User: The target is the bacterial large ribosomal subunit protein uL10.

Target sequence: MANKRNTDIVSSLTEDIKQHDAAVLMEYAGVTHKQFEEIRNLVRDQHGVVRVVKNALLKIAFTNNNIDITNEKLTGPTVVVLAKTDNLSPIKIMHDKGSELENFGIKWGVWEKAVITKDYALRLATLPGREQLIAQLVGQLKGPQARLVFSLKGNLQKLVLALNAIREQKN

Starting minibinder: SEEEEMNRRTVKRALAKLKTAPPGPDADTLFIALALLPIGMRQGDKEFARTLREIAEEIIEAMDQ

Folding the sequences together gives this model.
Amino acid sequence: MANKRNTDIVSSLTEDIKQHDAAVLMEYAGVTHKQFEEIRNLVRDQHGVVRVVKNALLKIAFTNNNIDITNEKLTGPTVVVLAKTDNLSPIKIMHDKGSELENFGIKWGVWEKAVITKDYALRLATLPGREQLIAQLVGQLKGPQARLVFSLKGNLQKLVLALNAIREQKN
Amino acid sequence: SEEEEMNRRTVKRALAKLKTAPPGPDADTLFIALALLPIGMRQGDKEFARTLREIAEEIIEAMDQ
């Protein structure tokens, strides 16, 4: 009989990918069952998903979500981490644990249905919070990049207002 | 919606630009704008998302010159 277990895995994985806008695919090796369960619990607490899945099934699940990965190398054992793009804590957790254990290396990822590189996924895993990111953007738009200032002056004002609103909410 | 489609299109354009862009201030600024854009999209803050989309598009155009 056709492999019903694989069909069920693909169906659930397809839905998980649909419900999460960010994915990071990682290699892993030598991770104990206890280590993985700790990670799974931490990720779940941040509303993320971590799954070890056969590469063939993962390819099908991405295809079902209209995410074209034909040009991406997917070899060796894979763990997929799923998160929403407004809460990247699951990805940060996996990166931090992978660095401590030297067991997880980023292969590549997906961001808003688009494939992202290893380097981009790594940058996402190390981002500061929203307030700090807005402050950085404002600083860069005001700084030595003066050639953009005329085009963006209204947008700068809107960013400053957004930053002030965030700071007022914290107080 | 039309705004969501425009935002997603900008995300794809920005990612494509970042794949070929040399390291530098423009690429760093585009990356930050791109990281923030989905936050506005997911939290329903249409004005914030639109502002970030416009910033990203201007940076992409500047990098093309």

All structures and binding effects here are computed predictions, not measurements. What happens when binder Phe31 goes to Trp and Ile55 to Thr?

Expert: Computed binding goes down sharply, so the starting design remains the running best. Phe31 lies against target Tyr120, Arg123, Leu124 and Leu127, and Ile55 against target Leu137, Leu141 and Leu159. The variant has no reliable placement. A bigger ring may crowd its site, or polar threonine may suit the leucines poorly, but the effects cannot be separated.

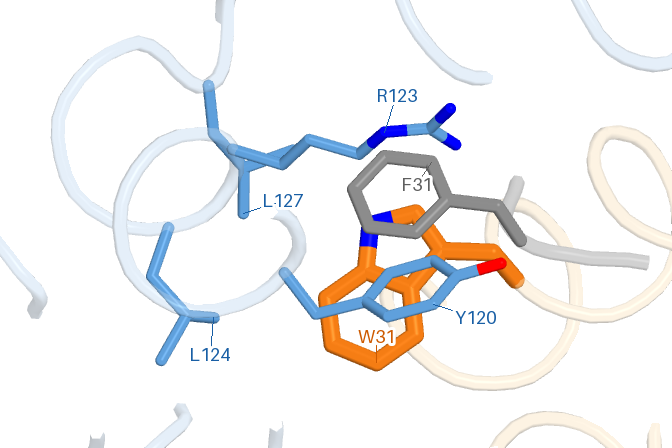
Phe31 to Trp, with the old side chain gray, the new one orange, and target Tyr120, Arg123, Leu124 and Leu127 blue. In every panel, a dashed line is a polar contact in that particular model; some don't hold up in repeat predictions, and the text doesn't count them.

User: What about binder Ile39 to Ala with Glu47 to Asp?

Expert: The pair sends computed binding far down and is dropped. Ile39 rests on target Asp86 and Arg130, whereas alanine only grazes target Thr85. Binder Arg42 also loses its salt bridge to target Glu112. Neither residue at 47 keeps a steady contact, so lost bulk at 39 is the likelier cause, though it is not isolated.

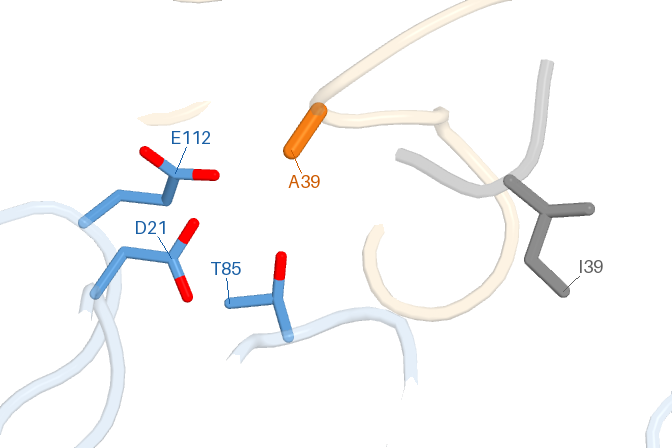
Ile39 to Ala near target Asp21, Thr85 and Glu112, with the old binder overlaid on the new pose.

User: And binder Asp26 to Glu with Ile32 to Met?

Expert: Computed binding goes up, making this the running best. Asp26 only brushes target Gln145, while the longer glutamate reaches target Val149 and Phe150. Methionine keeps isoleucine's contacts with target Leu133 and Leu137 and adds Gln136. Elsewhere, binder Ile39 meets target Thr85, binder Asp45 forms a salt bridge with target Arg130, and binder Glu58 hydrogen-bonds to target Asn155. Added reach may help, but this step alone credits neither edit.

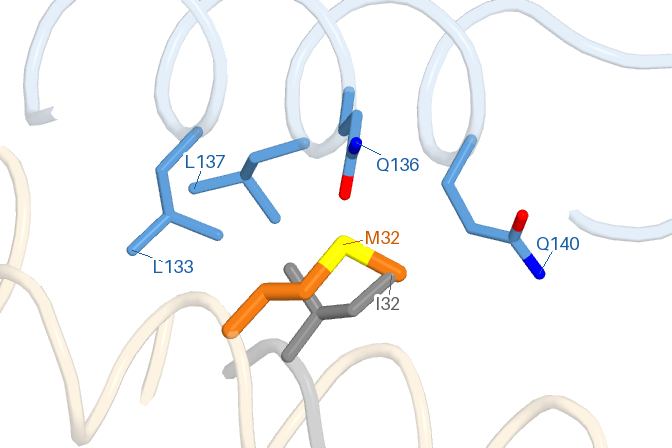
Ile32 to Met beside target Leu133, Gln136, Leu137 and Gln140.

User: From there, what does binder Phe31 to Ala do?

Expert: It takes computed binding down steeply, and Phe31 stays. In the running best, the ring nestles among target Trp111, Tyr120, Arg123 and Leu124. With alanine, no dependable bound arrangement emerges. A methyl group presumably leaves this largely hydrophobic site unfilled.

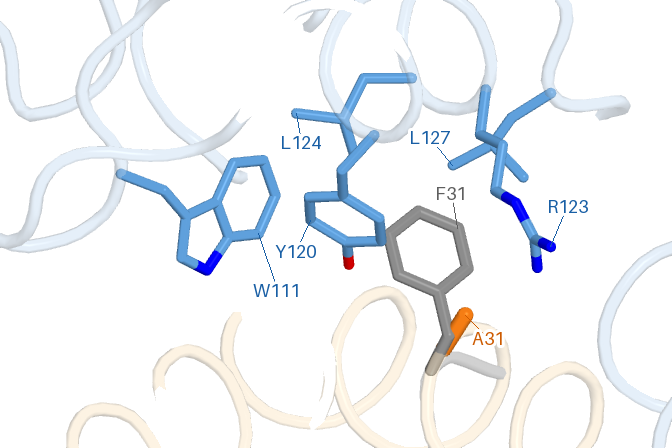
Phe31 to Ala among target Trp111, Tyr120, Arg123, Leu124 and Leu127.

User: How do binder Thr29 to Gln and Ile59 to Val fare together?

Expert: Computed binding goes a long way down, so neither is kept. Thr29 touches target Gln140, Leu141 and Phe150, and binder Ile59 also meets that phenylalanine. Glutamine instead lies against target Leu137 and Gln140, and valine has no lasting contact. The binder shifts, rearranging its first helix's contacts. Losing the hold on target Phe150 may matter, and either edit could be responsible.

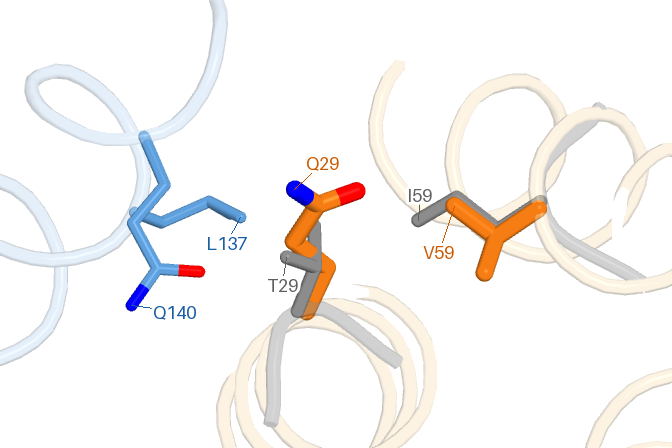
Thr29 to Gln and Ile59 to Val with target Leu137 and Gln140, the old binder overlaid on the new pose.

User: What about binder Pro38 to Ile?

Expert: With this edit computed binding goes up, and Ile38 joins the running best. Proline contacts target Thr85 and Glu112, and isoleucine adds target Trp111. Binder Leu36 gains contact with target Arg130, although the binder loses its salt bridge to target Glu112 and its hydrogen bond to target Asn155. The benefit plausibly comes from covering the tryptophan, or from restoring a backbone hydrogen-bond donor to the binder's second helix.

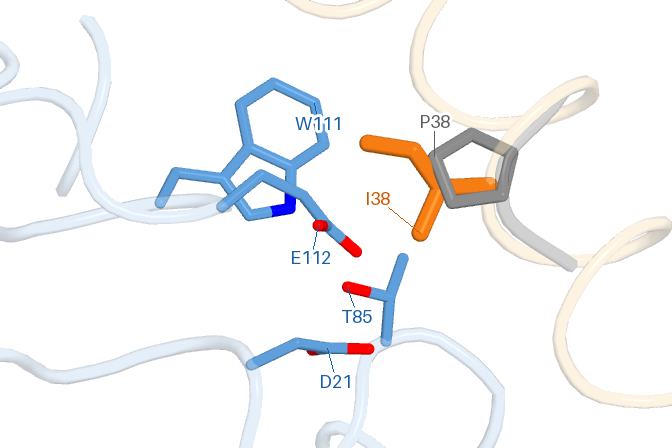
Pro38 to Ile near target Asp21, Thr85, Trp111 and Glu112.

User: And binder Ala33 to Glu?

Expert: Computed binding goes down heavily, and the edit is discarded. Alanine just skims target Leu137, and the glutamate variant cannot be placed with confidence. A long, charged side chain probably fits badly next to that leucine, so a light contact need not mean spare room.

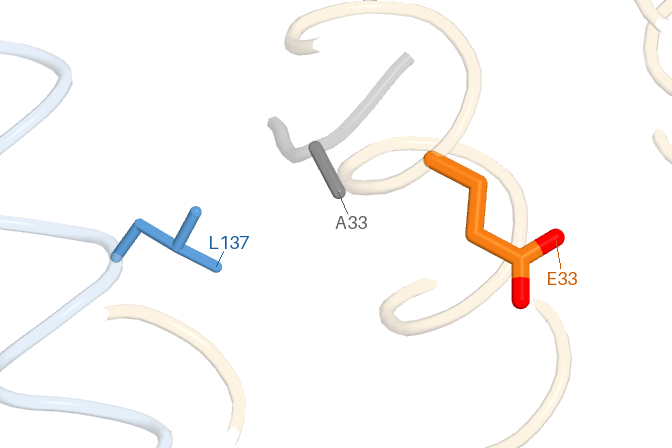
Ala33 to Glu beside target Leu137, with the variant overlaid on the earlier design's pose.

User: What comes of binder Asp28 to Asn?

Expert: Computed binding holds about level, and the running best keeps Asp28. Its salt bridge with target Arg123 becomes a hydrogen bond from the similarly sized amide. A neutral polar partner therefore seems enough for this arginine.

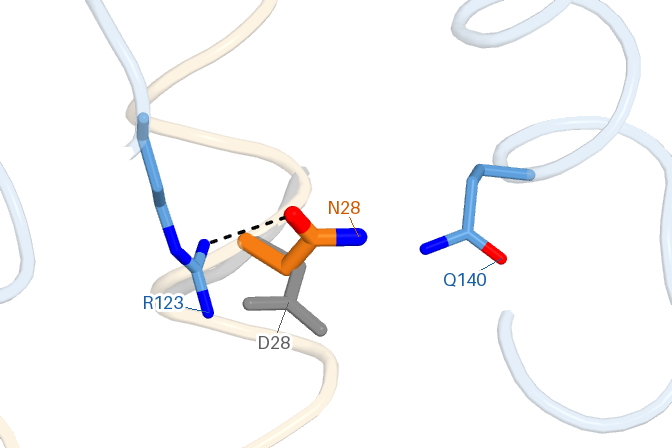
Asp28 to Asn with target Arg123 and Gln140.

User: How about binder Pro25 to Ala?

Expert: There is little change in computed binding, so Pro25 stays. Proline only grazes target Gln140, Gln145 and Val149, and alanine brushes the same glutamines. Neither appears to contribute much to the interface.

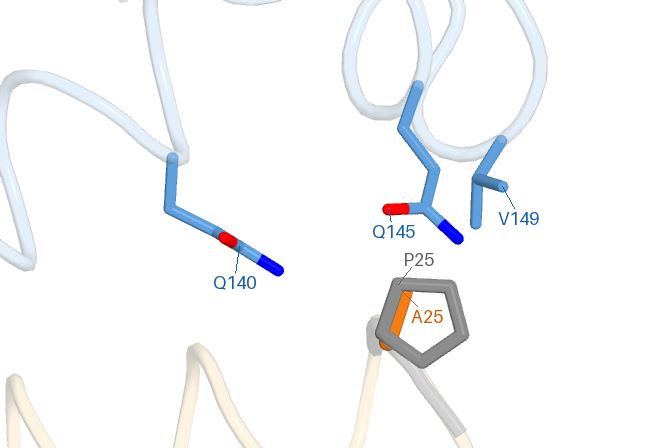
Pro25 to Ala near target Gln140, Gln145 and Val149.

User: Suppose a step combines binder Glu26 to Asn with Ile38 to Pro?

Expert: Computed binding goes down, and the running best stands. Asparagine gives up glutamate's contacts with target Val149 and Phe150. Proline loses target Trp111, though binder Arg42 regains its salt bridge to target Glu112. The earlier single edit at 38 suggests proline accounts for at least part of the decline, while asparagine's share is unknown.

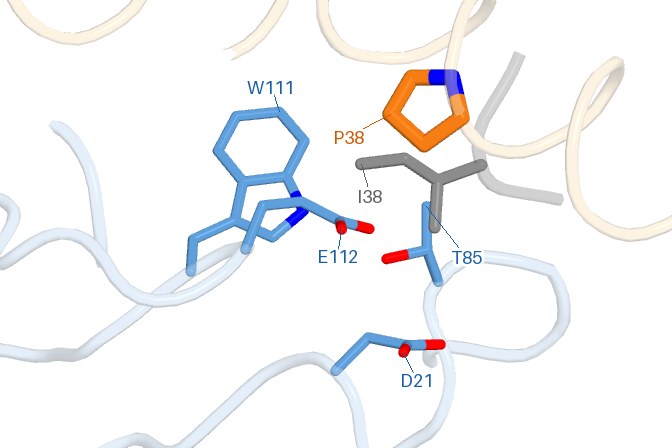
Ile38 to Pro near target Asp21, Thr85, Trp111 and Glu112.

User: What does binder Leu18 to Asp do?

Expert: It drives computed binding far down, so Leu18 is retained. This leucine in the first helix leans on target Tyr120, and with aspartate the binder's placement becomes uncertain. A short carboxylate is probably a poor partner for the aromatic ring, and it may also destabilize the helix.

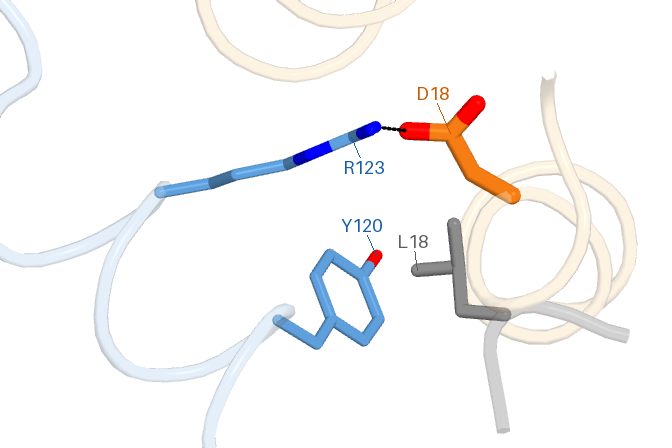
Leu18 to Asp beside target Tyr120 and Arg123.

User: And binder Leu36 to Val?

Expert: Here computed binding goes down, and leucine stays. Leu36 spans target Arg130, Leu133, Ile134 and Leu137, of which valine reaches only Leu133 and Ile134. Contacts gained elsewhere apparently do not compensate. Valine is hydrophobic too, so its shorter reach or weaker preference for helices may be the cost.

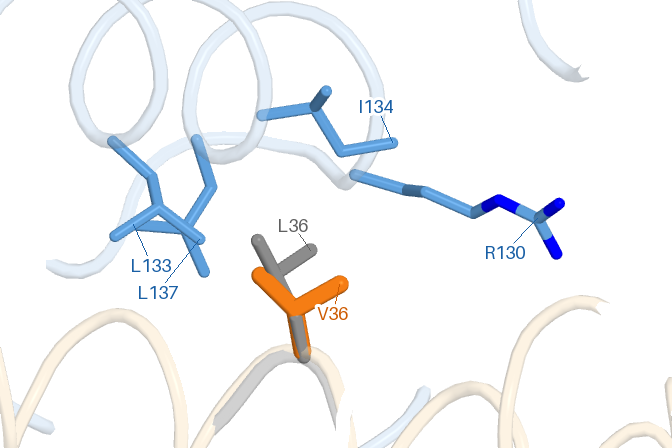
Leu36 to Val among target Arg130, Leu133, Ile134 and Leu137.

User: What about binder Phe48 to Leu?

Expert: Computed binding is essentially unchanged, and Phe48 remains. From the third helix, its ring contacts target Arg130, Ile134 and Leu163, while leucine contacts target Arg130 and Ile166. Trading hydrophobic partners seems acceptable here, with no clear need for an aromatic ring.

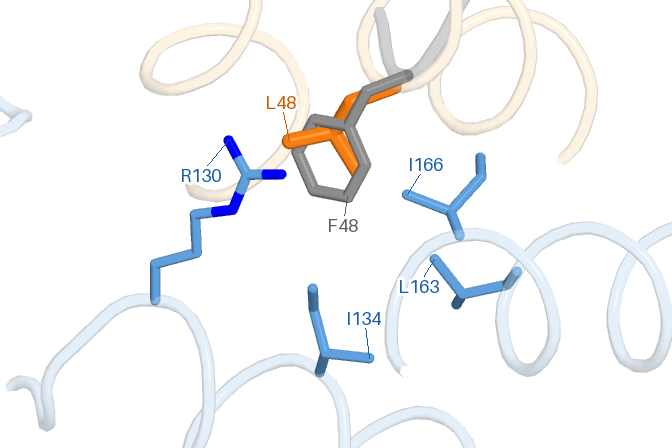
Phe48 to Leu with target Arg130, Ile134, Leu163 and Ile166.

User: How do binder Glu26 to Leu and Thr29 to Ser do together?

Expert: They leave computed binding about where it is, and neither is adopted. Leucine covers target Val149 and Phe150 as glutamate does. Serine loses threonine's hydrogen bond to target Gln140 and only brushes target Leu137, Gln140 and Leu141. However, binder Pro25 gains a backbone hydrogen bond to that glutamine, which may offset the loss.

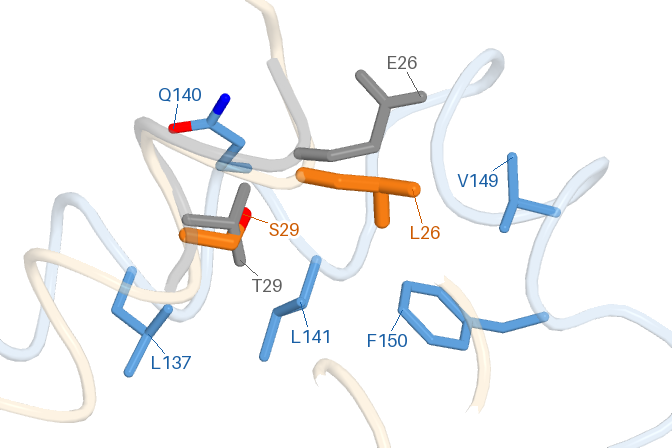
Thr29 to Ser and Glu26 to Leu with target Leu137, Gln140, Leu141, Val149 and Phe150.

User: And binder Glu26 to Leu alone?

Expert: Computed binding stays roughly steady, so Glu26 is kept. Both side chains lie against target Val149 and Phe150, suggesting that this patch needs carbon atoms within reach more than a charge. The result also implies that serine at binder position 29 costs little in the previous step.

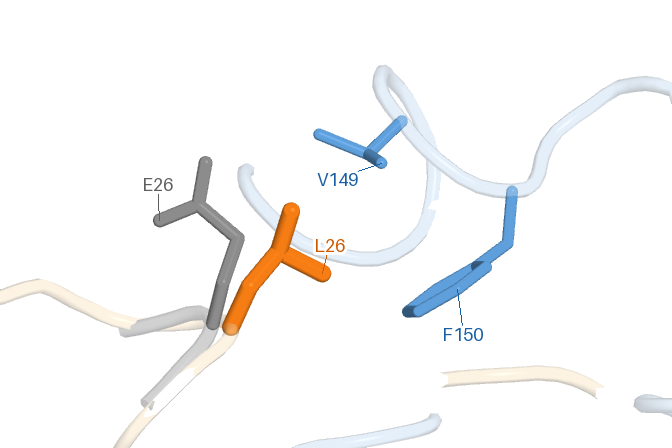
Glu26 to Leu beside target Val149 and Phe150.

User: What happens with binder Met32 to Ile?

Expert: Computed binding hardly moves, and Met32 stays. Methionine touches target Leu133, Gln136, Leu137 and Gln140, while isoleucine keeps only the leucines, which appear sufficient. This points to Asp26 to Glu as the likelier source of the earlier paired gain, although binder position 38 differs between the two comparisons.

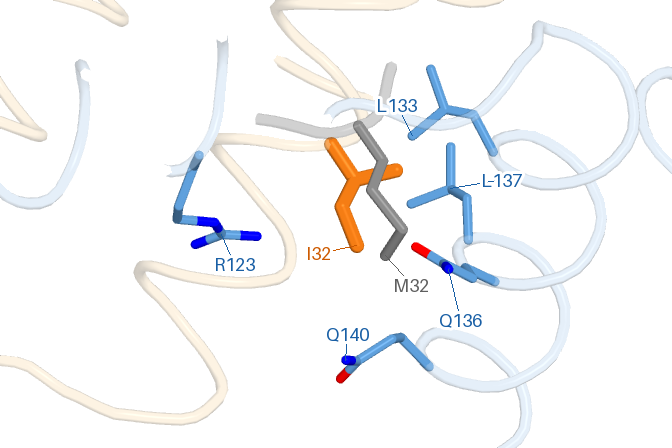
Met32 to Ile with target Arg123, Leu133, Gln136, Leu137 and Gln140.

User: Which design is best overall?

Expert: The one carrying Asp26 to Glu, Ile32 to Met and Pro38 to Ile. Its computed binding goes far up from the start, and its interface is predicted with confidence.

Its sequence: SEEEEMNRRTVKRALAKLKTAPPGPEADTLFMALALLIIGMRQGDKEFARTLREIAEEIIEAMDQ

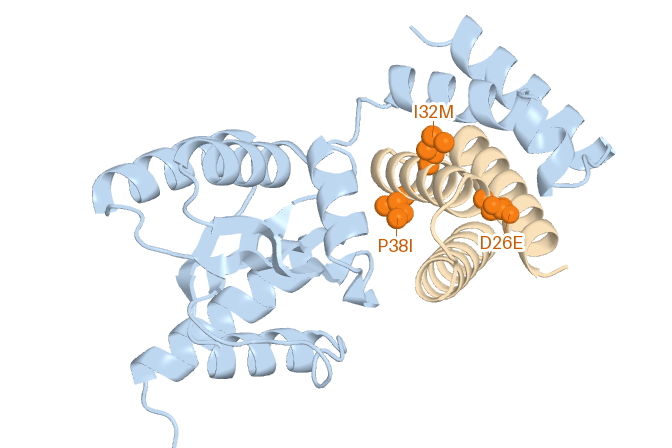
The final complex, with the target pale blue, the binder pale orange and the side chains that differ from the start as orange spheres.

User: What does this target want from a binder?

Expert: The predictions favor a hydrophobic face on the binder's second helix: Phe31 at target Trp111, Tyr120 and Leu124, methionine or isoleucine at 32 and leucine at 36 over target Leu133 and Leu137, and isoleucine at 38 against target Trp111. Binder position 26 seems to need enough reach for target Val149 and Phe150, which glutamate or leucine supplies. On the flanking helices, they favor Leu18 against target Tyr120 and accept phenylalanine or leucine at 48.

There is latitude at binder position 28, where aspartate or asparagine pairs with target Arg123, at 25 for proline or alanine, and apparently at 29 for threonine or serine.

The predictions disfavor acidic residues at binder positions 18 and 33, alanine at 31, valine at 36 and proline at 38. They also disfavor Trp31 with Thr55, Ala39 with Asp47, and Gln29 with Val59, though those binder edits are judged only as pairs.